Designing a minibinder against a bacterial DUF6314 protein

This site on a bacterial DUF6314 domain-containing protein posed a mixed chemical problem. Its strands presented aromatic and aliphatic side chains among histidines and charged residues, so a binder had to cover greasy surface without stranding polar groups. All structures and binding effects described here were predicted by computation, not measured at the bench.

Target sequence: MAEIEALIQRLWRQLPQIGAFAFTASNAEGSATDWCGSGEGEVVVTDHQGGWLFAEQGRYTTPHGRVLAMHNRFWWQRGEQGIRLSHLRYEQPVVLFELLPQADGCWLTAEPHLCGQDHYSAELTPSGDGFLLGWQITGPRKNERLSYRYQE

Starting 91-residue minibinder: MRRIYATEEYVDYSSGEIADRIVEVMEEYGVDAEELRAEIEEAVAEVVEFLENFPPLFYRAIYELEDGTGRFELEYDPETKRFRIEIFKLQ

This is the structural model for those sequences.
């Protein structure tokens, strides 16, 4: 209760401090592709309707060495029991899931987001100058992991 | 760079059809894009595979041609499995 609220407040205060990201992508048995690549870039965090909008701009290096520019917008909001993460495209947010704080200080997806037949979930691990956000994507043809590091 | 083309609505194109459209548009605007066709086809195939693999996490990707004469941008809508295409040319 009071400890859970302290965890929420600590992460909430850290979110607007983030300025950069990096990630690696990997796959495992059951994946129909061999997407093992990496990306990195900058994050500009602004207030958006009482939450934090992560405007991400970066580059992704494909397994074949091709470099793609990428833009993403994620919206972090206070949820009822944790912190809700949405992806912003165009005009409407797509709610992904709520992350719930655990006793050990990590955060887990409450209910995975379903996109078609694929399930998206994540684990967030706080650190002193940022946090790790590990994505798991599973489905009939997918078994993918994206390991993000967000840093101040 | 100057935008020389944008789809009016999301289109149900294969990666090959997207590449053909990019070459066609760039040729219309004076770029010798047939000489670049292999690069364009390979890049489009990788972008399409990337965008189809990671929705909803990644919805848009941009590729700049190696010689700097242009670039293209694809957006993917996982609900309809369709794309938007934007093509840019060096001024």
């Amino acid at each position: 209760m009071a400890e859970i609220e302290a965890l929420i407040q600590r992460l909430w205060r850290q979110l607007p401090q983030i300025g950069a990201f990096a990630f690696t992508a990997s796959n495992a048995e059951g994946s129909a592709t061999d997407w093992c690549g990496s990306g990195e870039g900058e994050v500009v965090v602004t207030d958006h309707q009482g939450g934090w909008l992560f405007a991400e701009q970066g580059r992704y290096t494909t397994p074949h060495g091709r470099v793609l520019a990428m833009h993403n917008r994620f919206w972090w909001q206070r949820g009822e029991q944790g912190i809700r993460l949405s992806h912003l495209r165009y005009e409407q947010p797509v709610v992904l899931f709520e992350l719930l704080p655990q006793a050990d200080g990590c955060w887990l997806t409450a209910e995975p987001h379903l996109c078609g037949q694929d399930h998206y979930s994540a684990e967030l691990t706080p650190s002193g100058d940022g946090f790790l956000l590990g994505w798991q994507i599973t489905g009939p043809r997918k078994n993918e992991r994206l390991s993000y590091r967000y840093q101040e | 760079m100057r935008r020389i083309y944008a789809t009016e609505e999301y289109v149900d194109y294969s990666s090959g059809e997207i590449a053909d459209r990019i070459v066609e548009v760039m040729e219309e605007y004076g770029v010798d894009a047939e000489e670049l066709r292999a690069e364009i086809e390979e890049a489009v195939a990788e972008v399409v595979e990337f965008l189809e693999n990671f929705p909803p996490l990644f919805y848009r990707a941009i590729y700049e041609l190696e010689d700097g004469t242009g670039r293209f941008e694809l957006e993917y809508d996982p609900e309809t499995k369709r794309f938007r295409i934007e093509i840019f040319k060096l001024q």

Each mutant was made from the parent sequence, meaning the best binder up to that point. Substitutions always refer to the binder, and target residues are marked as such.

In p.Leu57Phe/p.Tyr63Phe, the original loop leucine had nestled among target Phe74, Tyr120, Trp135 and Leu146, its backbone hydrogen-bonded to target Asn72 and His87, while Tyr63 had bonded to target Arg66. Predicted binding was weaker. Phe57 reached target Tyr148, but the His87 and Arg66 bonds disappeared, and either loss could have mattered.

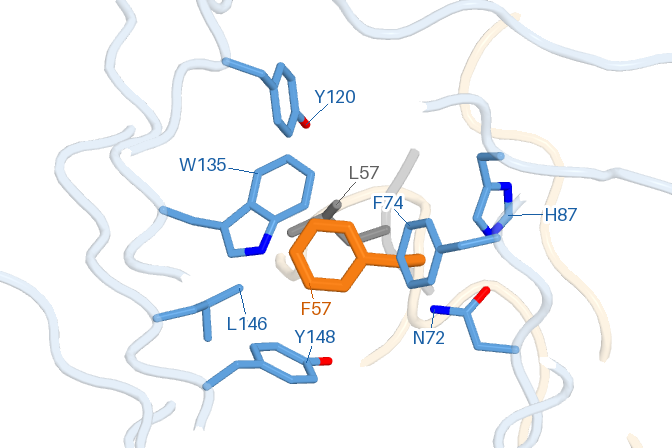
Position 57 in p.Leu57Phe, with the old side chain gray, the new one orange, and target residues including Phe74 and Trp135 blue. Dashes in these pictures mark polar contacts in a single prediction; only those that persist from model to model count as bonds in the text.

The mutant p.Phe50Asn/p.Arg60Pro/p.Pro78Glu replaced a helix 2 ring lying against target Trp35, Tyr60, Leu68 and Met70, an arginine bonded to target His71, and a proline touching target Cys115. The calculation strongly disfavored it. Asn50 lost Leu68 and Met70, Pro60 lost the hydrogen bond, and Glu78 paired with target Lys142 but approached target Asp118. Poorer burial, proline in a strand and charge repulsion were all plausible costs.

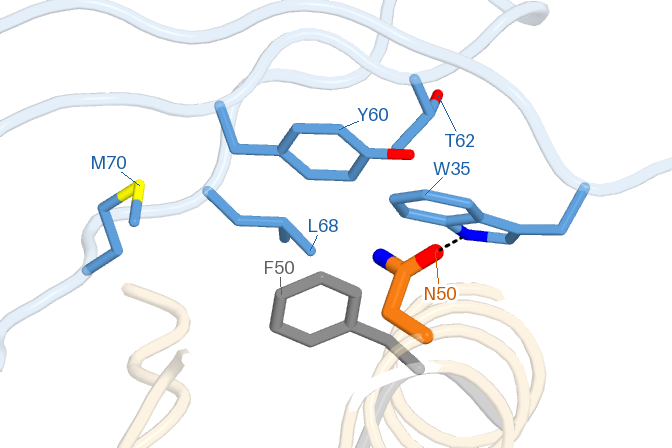
The p.Phe50Asn substitution near target Trp35, Tyr60, Leu68 and Met70.

Before p.Glu46Asp/p.Ile62Arg, the helix 2 glutamate had hydrogen-bonded to target Thr62 and formed a salt bridge with target Arg66, and Ile62 in strand 2 had paired backbones with target Ala69. The change was predicted to strengthen binding and was carried forward. Those interactions survived, and Asp46 added a hydrogen bond to target His64. The shorter acid may have fitted better, though its effect was not separated from that of Arg62.

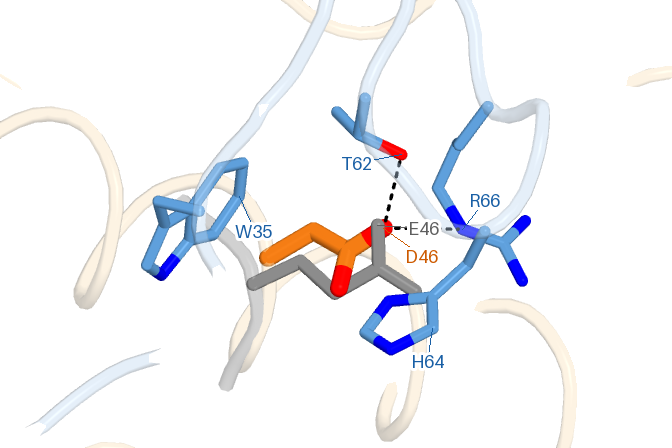
The p.Glu46Asp substitution beside target Thr62, His64 and Arg66.

Next, p.Asn53Arg/p.Glu79Asp altered an asparagine ending helix 2, whose backbone had bonded to target Lys142, and a loop residue with no lasting contact. This mutant outperformed the parent sequence in silico and replaced it. Arg53 kept that bond, lay along target Thr33 and Trp35, bonded to the latter's backbone and formed a salt bridge with target Glu144. Since Asp79 stayed out of contact, arginine seemed the likelier contributor.

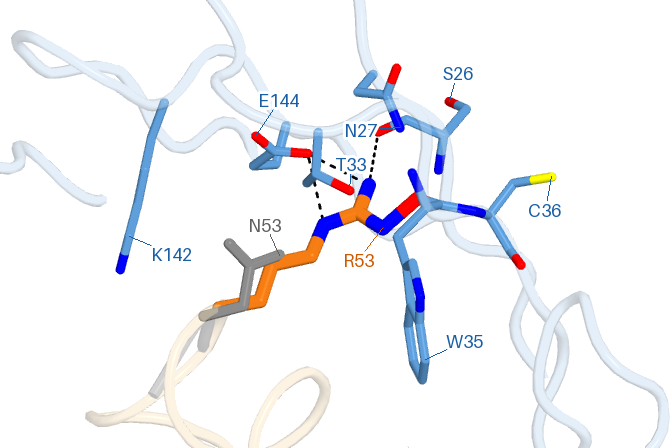
The p.Asn53Arg substitution with target Thr33, Trp35, Lys142 and Glu144.

With p.Asp46Leu/p.Glu49Gln/p.Tyr59Phe, the residues replaced had all made hydrogen bonds: Asp46 to target Thr62 and His64, Glu49 to target Thr33, and Tyr59 to the backbone of target Arg89. Predicted binding was much weaker. All those bonds vanished, as did the salt bridge from position 46, suggesting that nonpolar contact could not replace them.

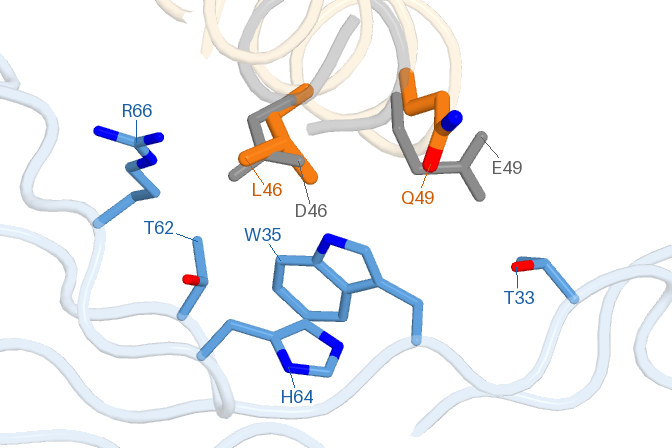
The p.Asp46Leu/p.Glu49Gln pair near target Thr33, Thr62, His64 and Arg66.

On strand 3, p.Glu73Val/p.Asp77Asn changed acids that had only grazed target His71 and Arg89, respectively. Predicted binding was essentially unchanged. Val73 made no lasting contact and Asn77 still brushed Arg89, consistent with peripheral roles.

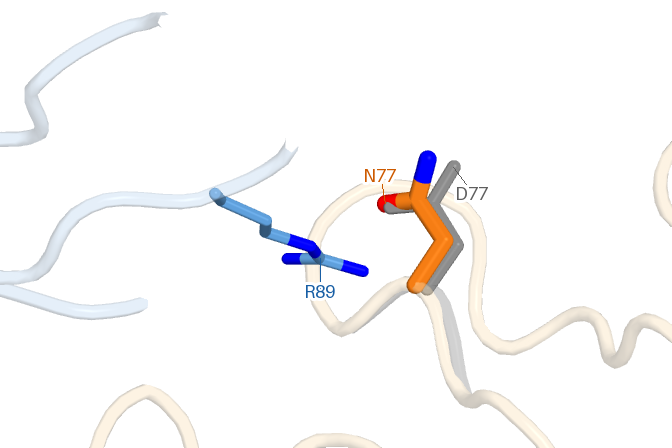
The p.Asp77Asn substitution beside target Arg89.

The mutant p.Ala43Gln/p.Arg62Val replaced an alanine resting against target Arg66 and the arginine paired with target Ala69. It underperformed badly in silico. Gln43 still touched Arg66 and Val62 kept the backbone pairing, but binder Asp46 lost hold of target Thr62. The harm may have been indirect, as the substituted residues' own contacts explained little.

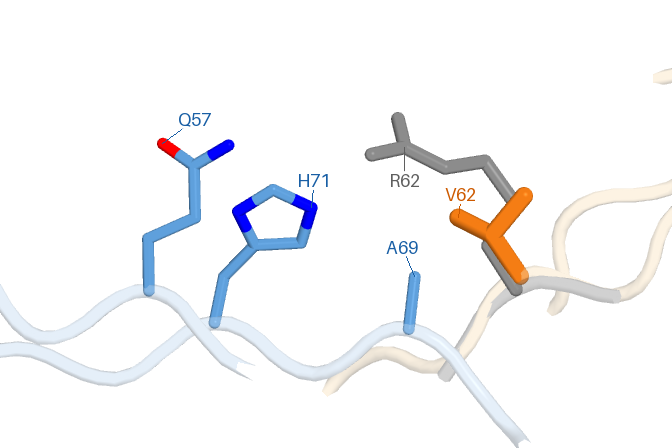
The p.Arg62Val substitution with target Gln57, Ala69 and His71.

In p.Glu42Lys/p.Asp46Glu/p.Pro56Leu, both original acids had formed salt bridges with target Arg66, and the proline had leaned on target Cys115 and Tyr120. The calculation disfavored this combination. Leu56 reached target His113, but Lys42 lost its bridge and Glu46 lacked the bond to target His64. Placing a positive charge near Arg66 probably contributed.

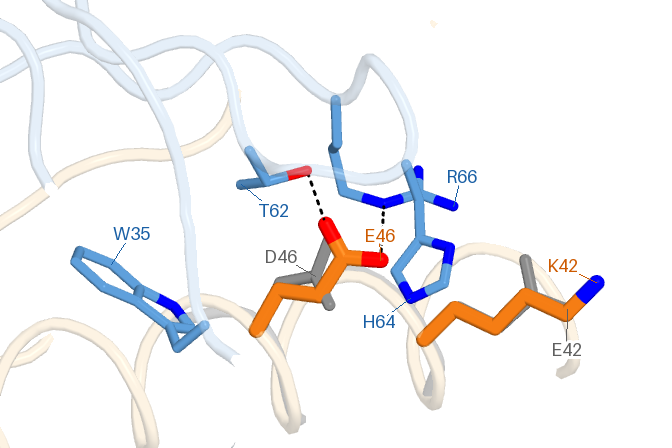
The p.Glu42Lys/p.Asp46Glu pair near target Thr62, His64 and Arg66.

Then p.Arg53Val/p.Phe58Trp exchanged the arginine bridging to target Glu144 and a loop ring seated against target Phe23, Met70, Asn72 and Leu146. It was predicted to weaken binding greatly. Val53 lost the salt bridge and the bond to target Trp35, while Trp58 lost Leu146, so its extra bulk apparently offered no compensation.

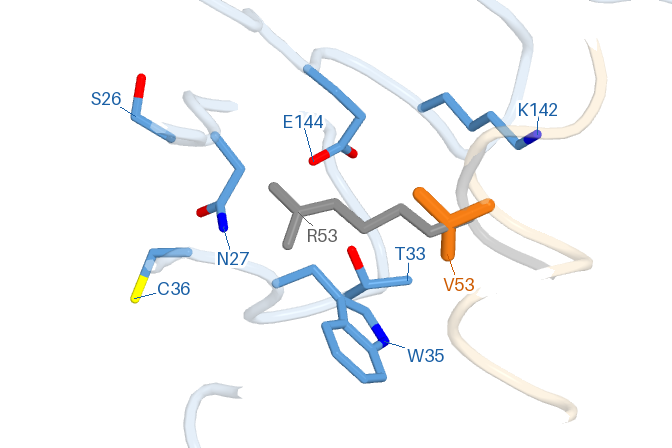
The p.Arg53Val substitution beside target Trp35, Lys142 and Glu144.

Within the loop, p.Phe54Tyr/p.Pro56Ala/p.Tyr59Met changed a ring touching target Ala25, Ile137, Glu144 and Leu146, the proline on target Cys115 and Tyr120, and a tyrosine against target His87 and Arg89. Predicted binding was stronger, and this became the parent sequence. Tyr54 traded Ala25 for target Trp35, the Ala56 backbone bonded to His87 and Tyr120, and Met59 lay against Arg89 and target Tyr90. Replacing proline freed a backbone amide, which may have helped, although no substitution was tested alone.

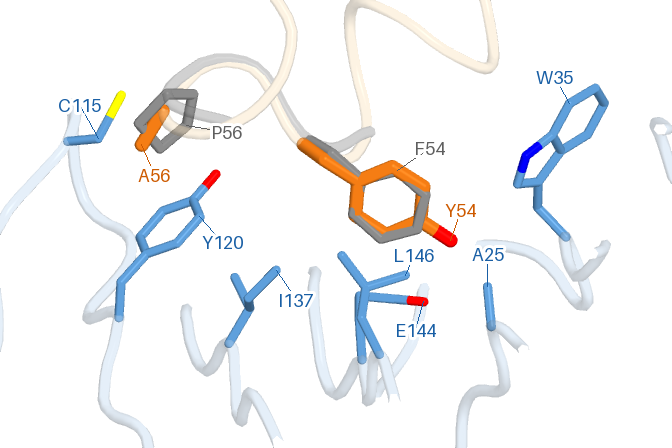
The p.Phe54Tyr/p.Pro56Ala pair among target Trp35, Cys115, Tyr120 and Ile137.

The mutant p.Asp46Glu/p.Met59Tyr/p.Arg62Ala altered the acid held by target Thr62, His64 and Arg66, the methionine on target Arg89 and Tyr90, and the partner of target Ala69. It performed about equally in silico and was not kept. Glu46 lost the His64 bond but retained its salt bridge, and Tyr59 bonded to the Arg89 backbone, perhaps offsetting the loss. Ala62 preserved the backbone pairing.

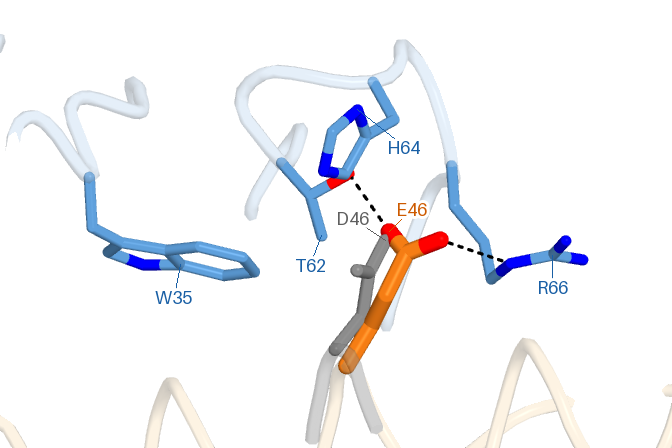
The p.Asp46Glu substitution with target Trp35, Thr62, His64 and Arg66.

In p.Asp46Tyr/p.Glu73Ser/p.Tyr76Trp, that same aspartate was replaced along with a glutamate now bonded to target His71 and a tyrosine skimming target Tyr90. The mutant was heavily disfavored by the calculation. Tyr46 bonded to target His64 and the Trp76 backbone to target Arg89, while Ser73 lost contact. Losing the salt bridge from position 46 to target Arg66 was a likely cost.

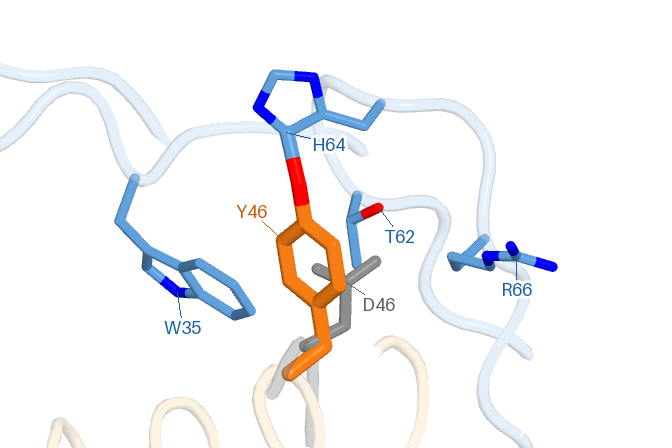
The p.Asp46Tyr substitution near target Trp35, Thr62, His64 and Arg66.

Before p.Arg53Asn/p.Leu57Val/p.Arg62Ile, Arg53 had bridged to target Glu144, Leu57 had touched target Phe74, Tyr120 and Trp135, and Arg62 had paired with target Ala69. Predicted binding was far weaker. Ile62 kept the pairing, Asn53 replaced the salt bridge with a hydrogen bond, and Val57 lost Phe74 and the backbone bond to target His87. Shortening at 53 and 57 probably loosened the loop's fit.

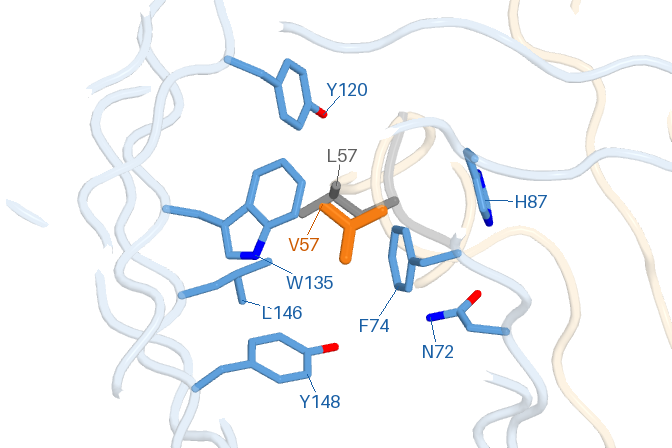
The p.Leu57Val substitution among target Phe74, His87, Tyr120 and Trp135.

The related p.Arg53Gly/p.Leu57Val removed the side chain lying on target Trp35 and Glu144 and shortened the leucine touching target Phe74. It underperformed by a wide margin in silico. Gly53 retained only its backbone bond to target Lys142, and Val57 again exchanged target Phe74 and His87 for Leu146 and Tyr148. Either substitution could have been responsible.

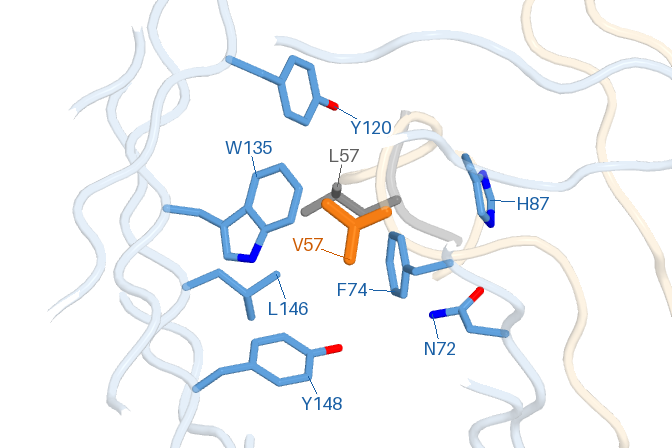
The p.Leu57Val substitution with target Asn72, Phe74, Leu146 and Tyr148.

On helix 2, p.Glu42Tyr/p.Phe50Trp replaced an acid paired with target Arg66 and the ring covering target Tyr60 and Leu68. This was predicted to weaken binding. Tyr42 scarcely reached Arg66, and Trp50 gave up Leu68 for target Phe23 and Met70. The missing salt bridge or the shifted ring may have accounted for it.

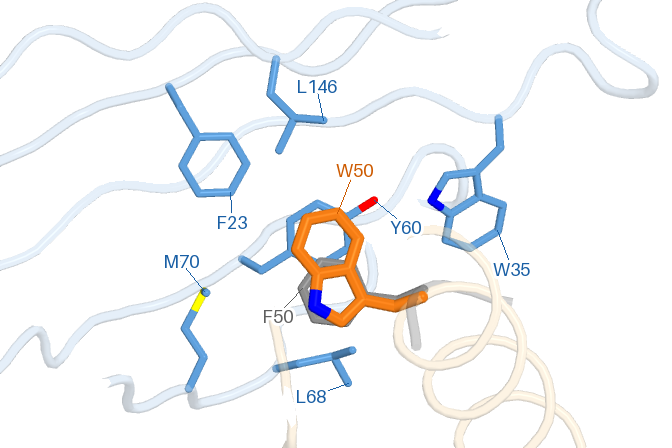
The p.Phe50Trp substitution near target Phe23, Tyr60, Leu68 and Met70.

In p.Arg53Gln/p.Leu57Trp/p.Phe58Tyr, the original arginine had bridged to target Glu144, the leucine backbone had bonded to target Asn72 and His87, and the phenylalanine had covered target Phe23 and Met70. The calculation strongly disfavored the mutant. Gln53 touched only target Trp35, Trp57 lost the backbone bonds, and Tyr58 moved to target His87, Arg89 and Tyr90, suggesting that added bulk had rearranged the loop.

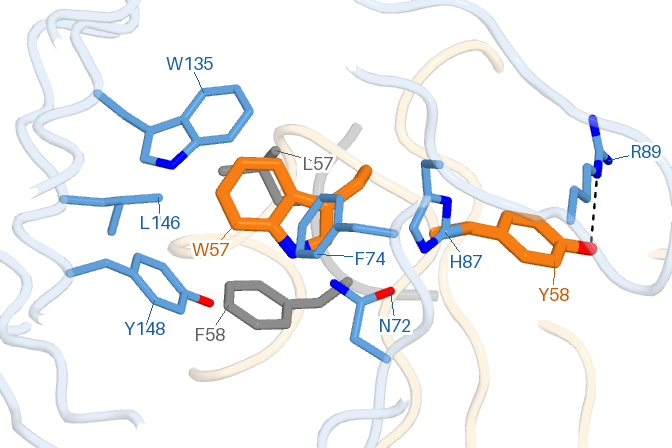
The p.Leu57Trp/p.Phe58Tyr pair among target Asn72, Phe74, His87 and Arg89.

The best design carried p.Glu46Asp/p.Asn53Arg/p.Phe54Tyr/p.Pro56Ala/p.Tyr59Met/p.Ile62Arg/p.Glu79Asp. Its predicted binding was far stronger than that of the starting design, and its interface was modelled with confidence.

Final sequence: MRRIYATEEYVDYSSGEIADRIVEVMEEYGVDAEELRAEIEEAVADVVEFLERYPALFMRARYELEDGTGRFELEYDPDTKRFRIEIFKLQ

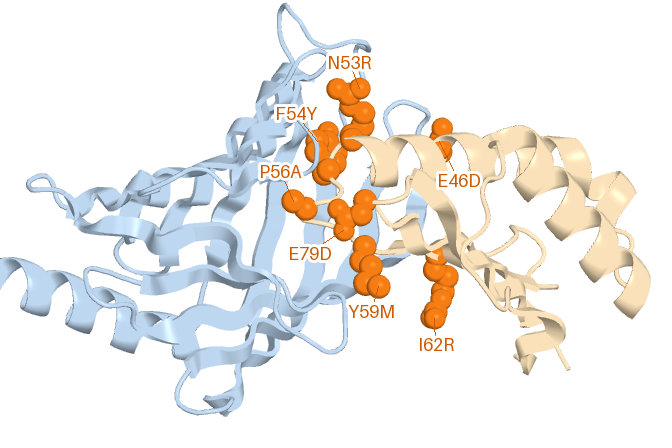
The final complex, with the target pale blue, the binder pale orange, and side chains that differ from the start as orange spheres.

Overall, the predictions favored a binder with hydrophobic anchors flanked by complementary charges, although every preference was inferred from combined substitutions. On helix 2, they favored acids at 42 and 46 facing target Arg66, with aspartate at 46 also bonding to target Thr62 and His64, though glutamate could be tolerated. They also favored phenylalanine at 50 over target Tyr60 and Leu68, and arginine at 53 spanning target Trp35 and Glu144.

In the loop, the preferred arrangement was Leu57 among the target's aromatic rings and Phe58 on target Phe23 and Met70, supported by Tyr54, a small Ala56, and methionine or tyrosine at 59. Binder position 62 paired backbones with target Ala69 whichever side chain was tried. The predictions argued against removing the charges at 42, 46 or 53, shortening Leu57, making position 50 small and polar, or enlarging the side chains at 50, 57 and 58.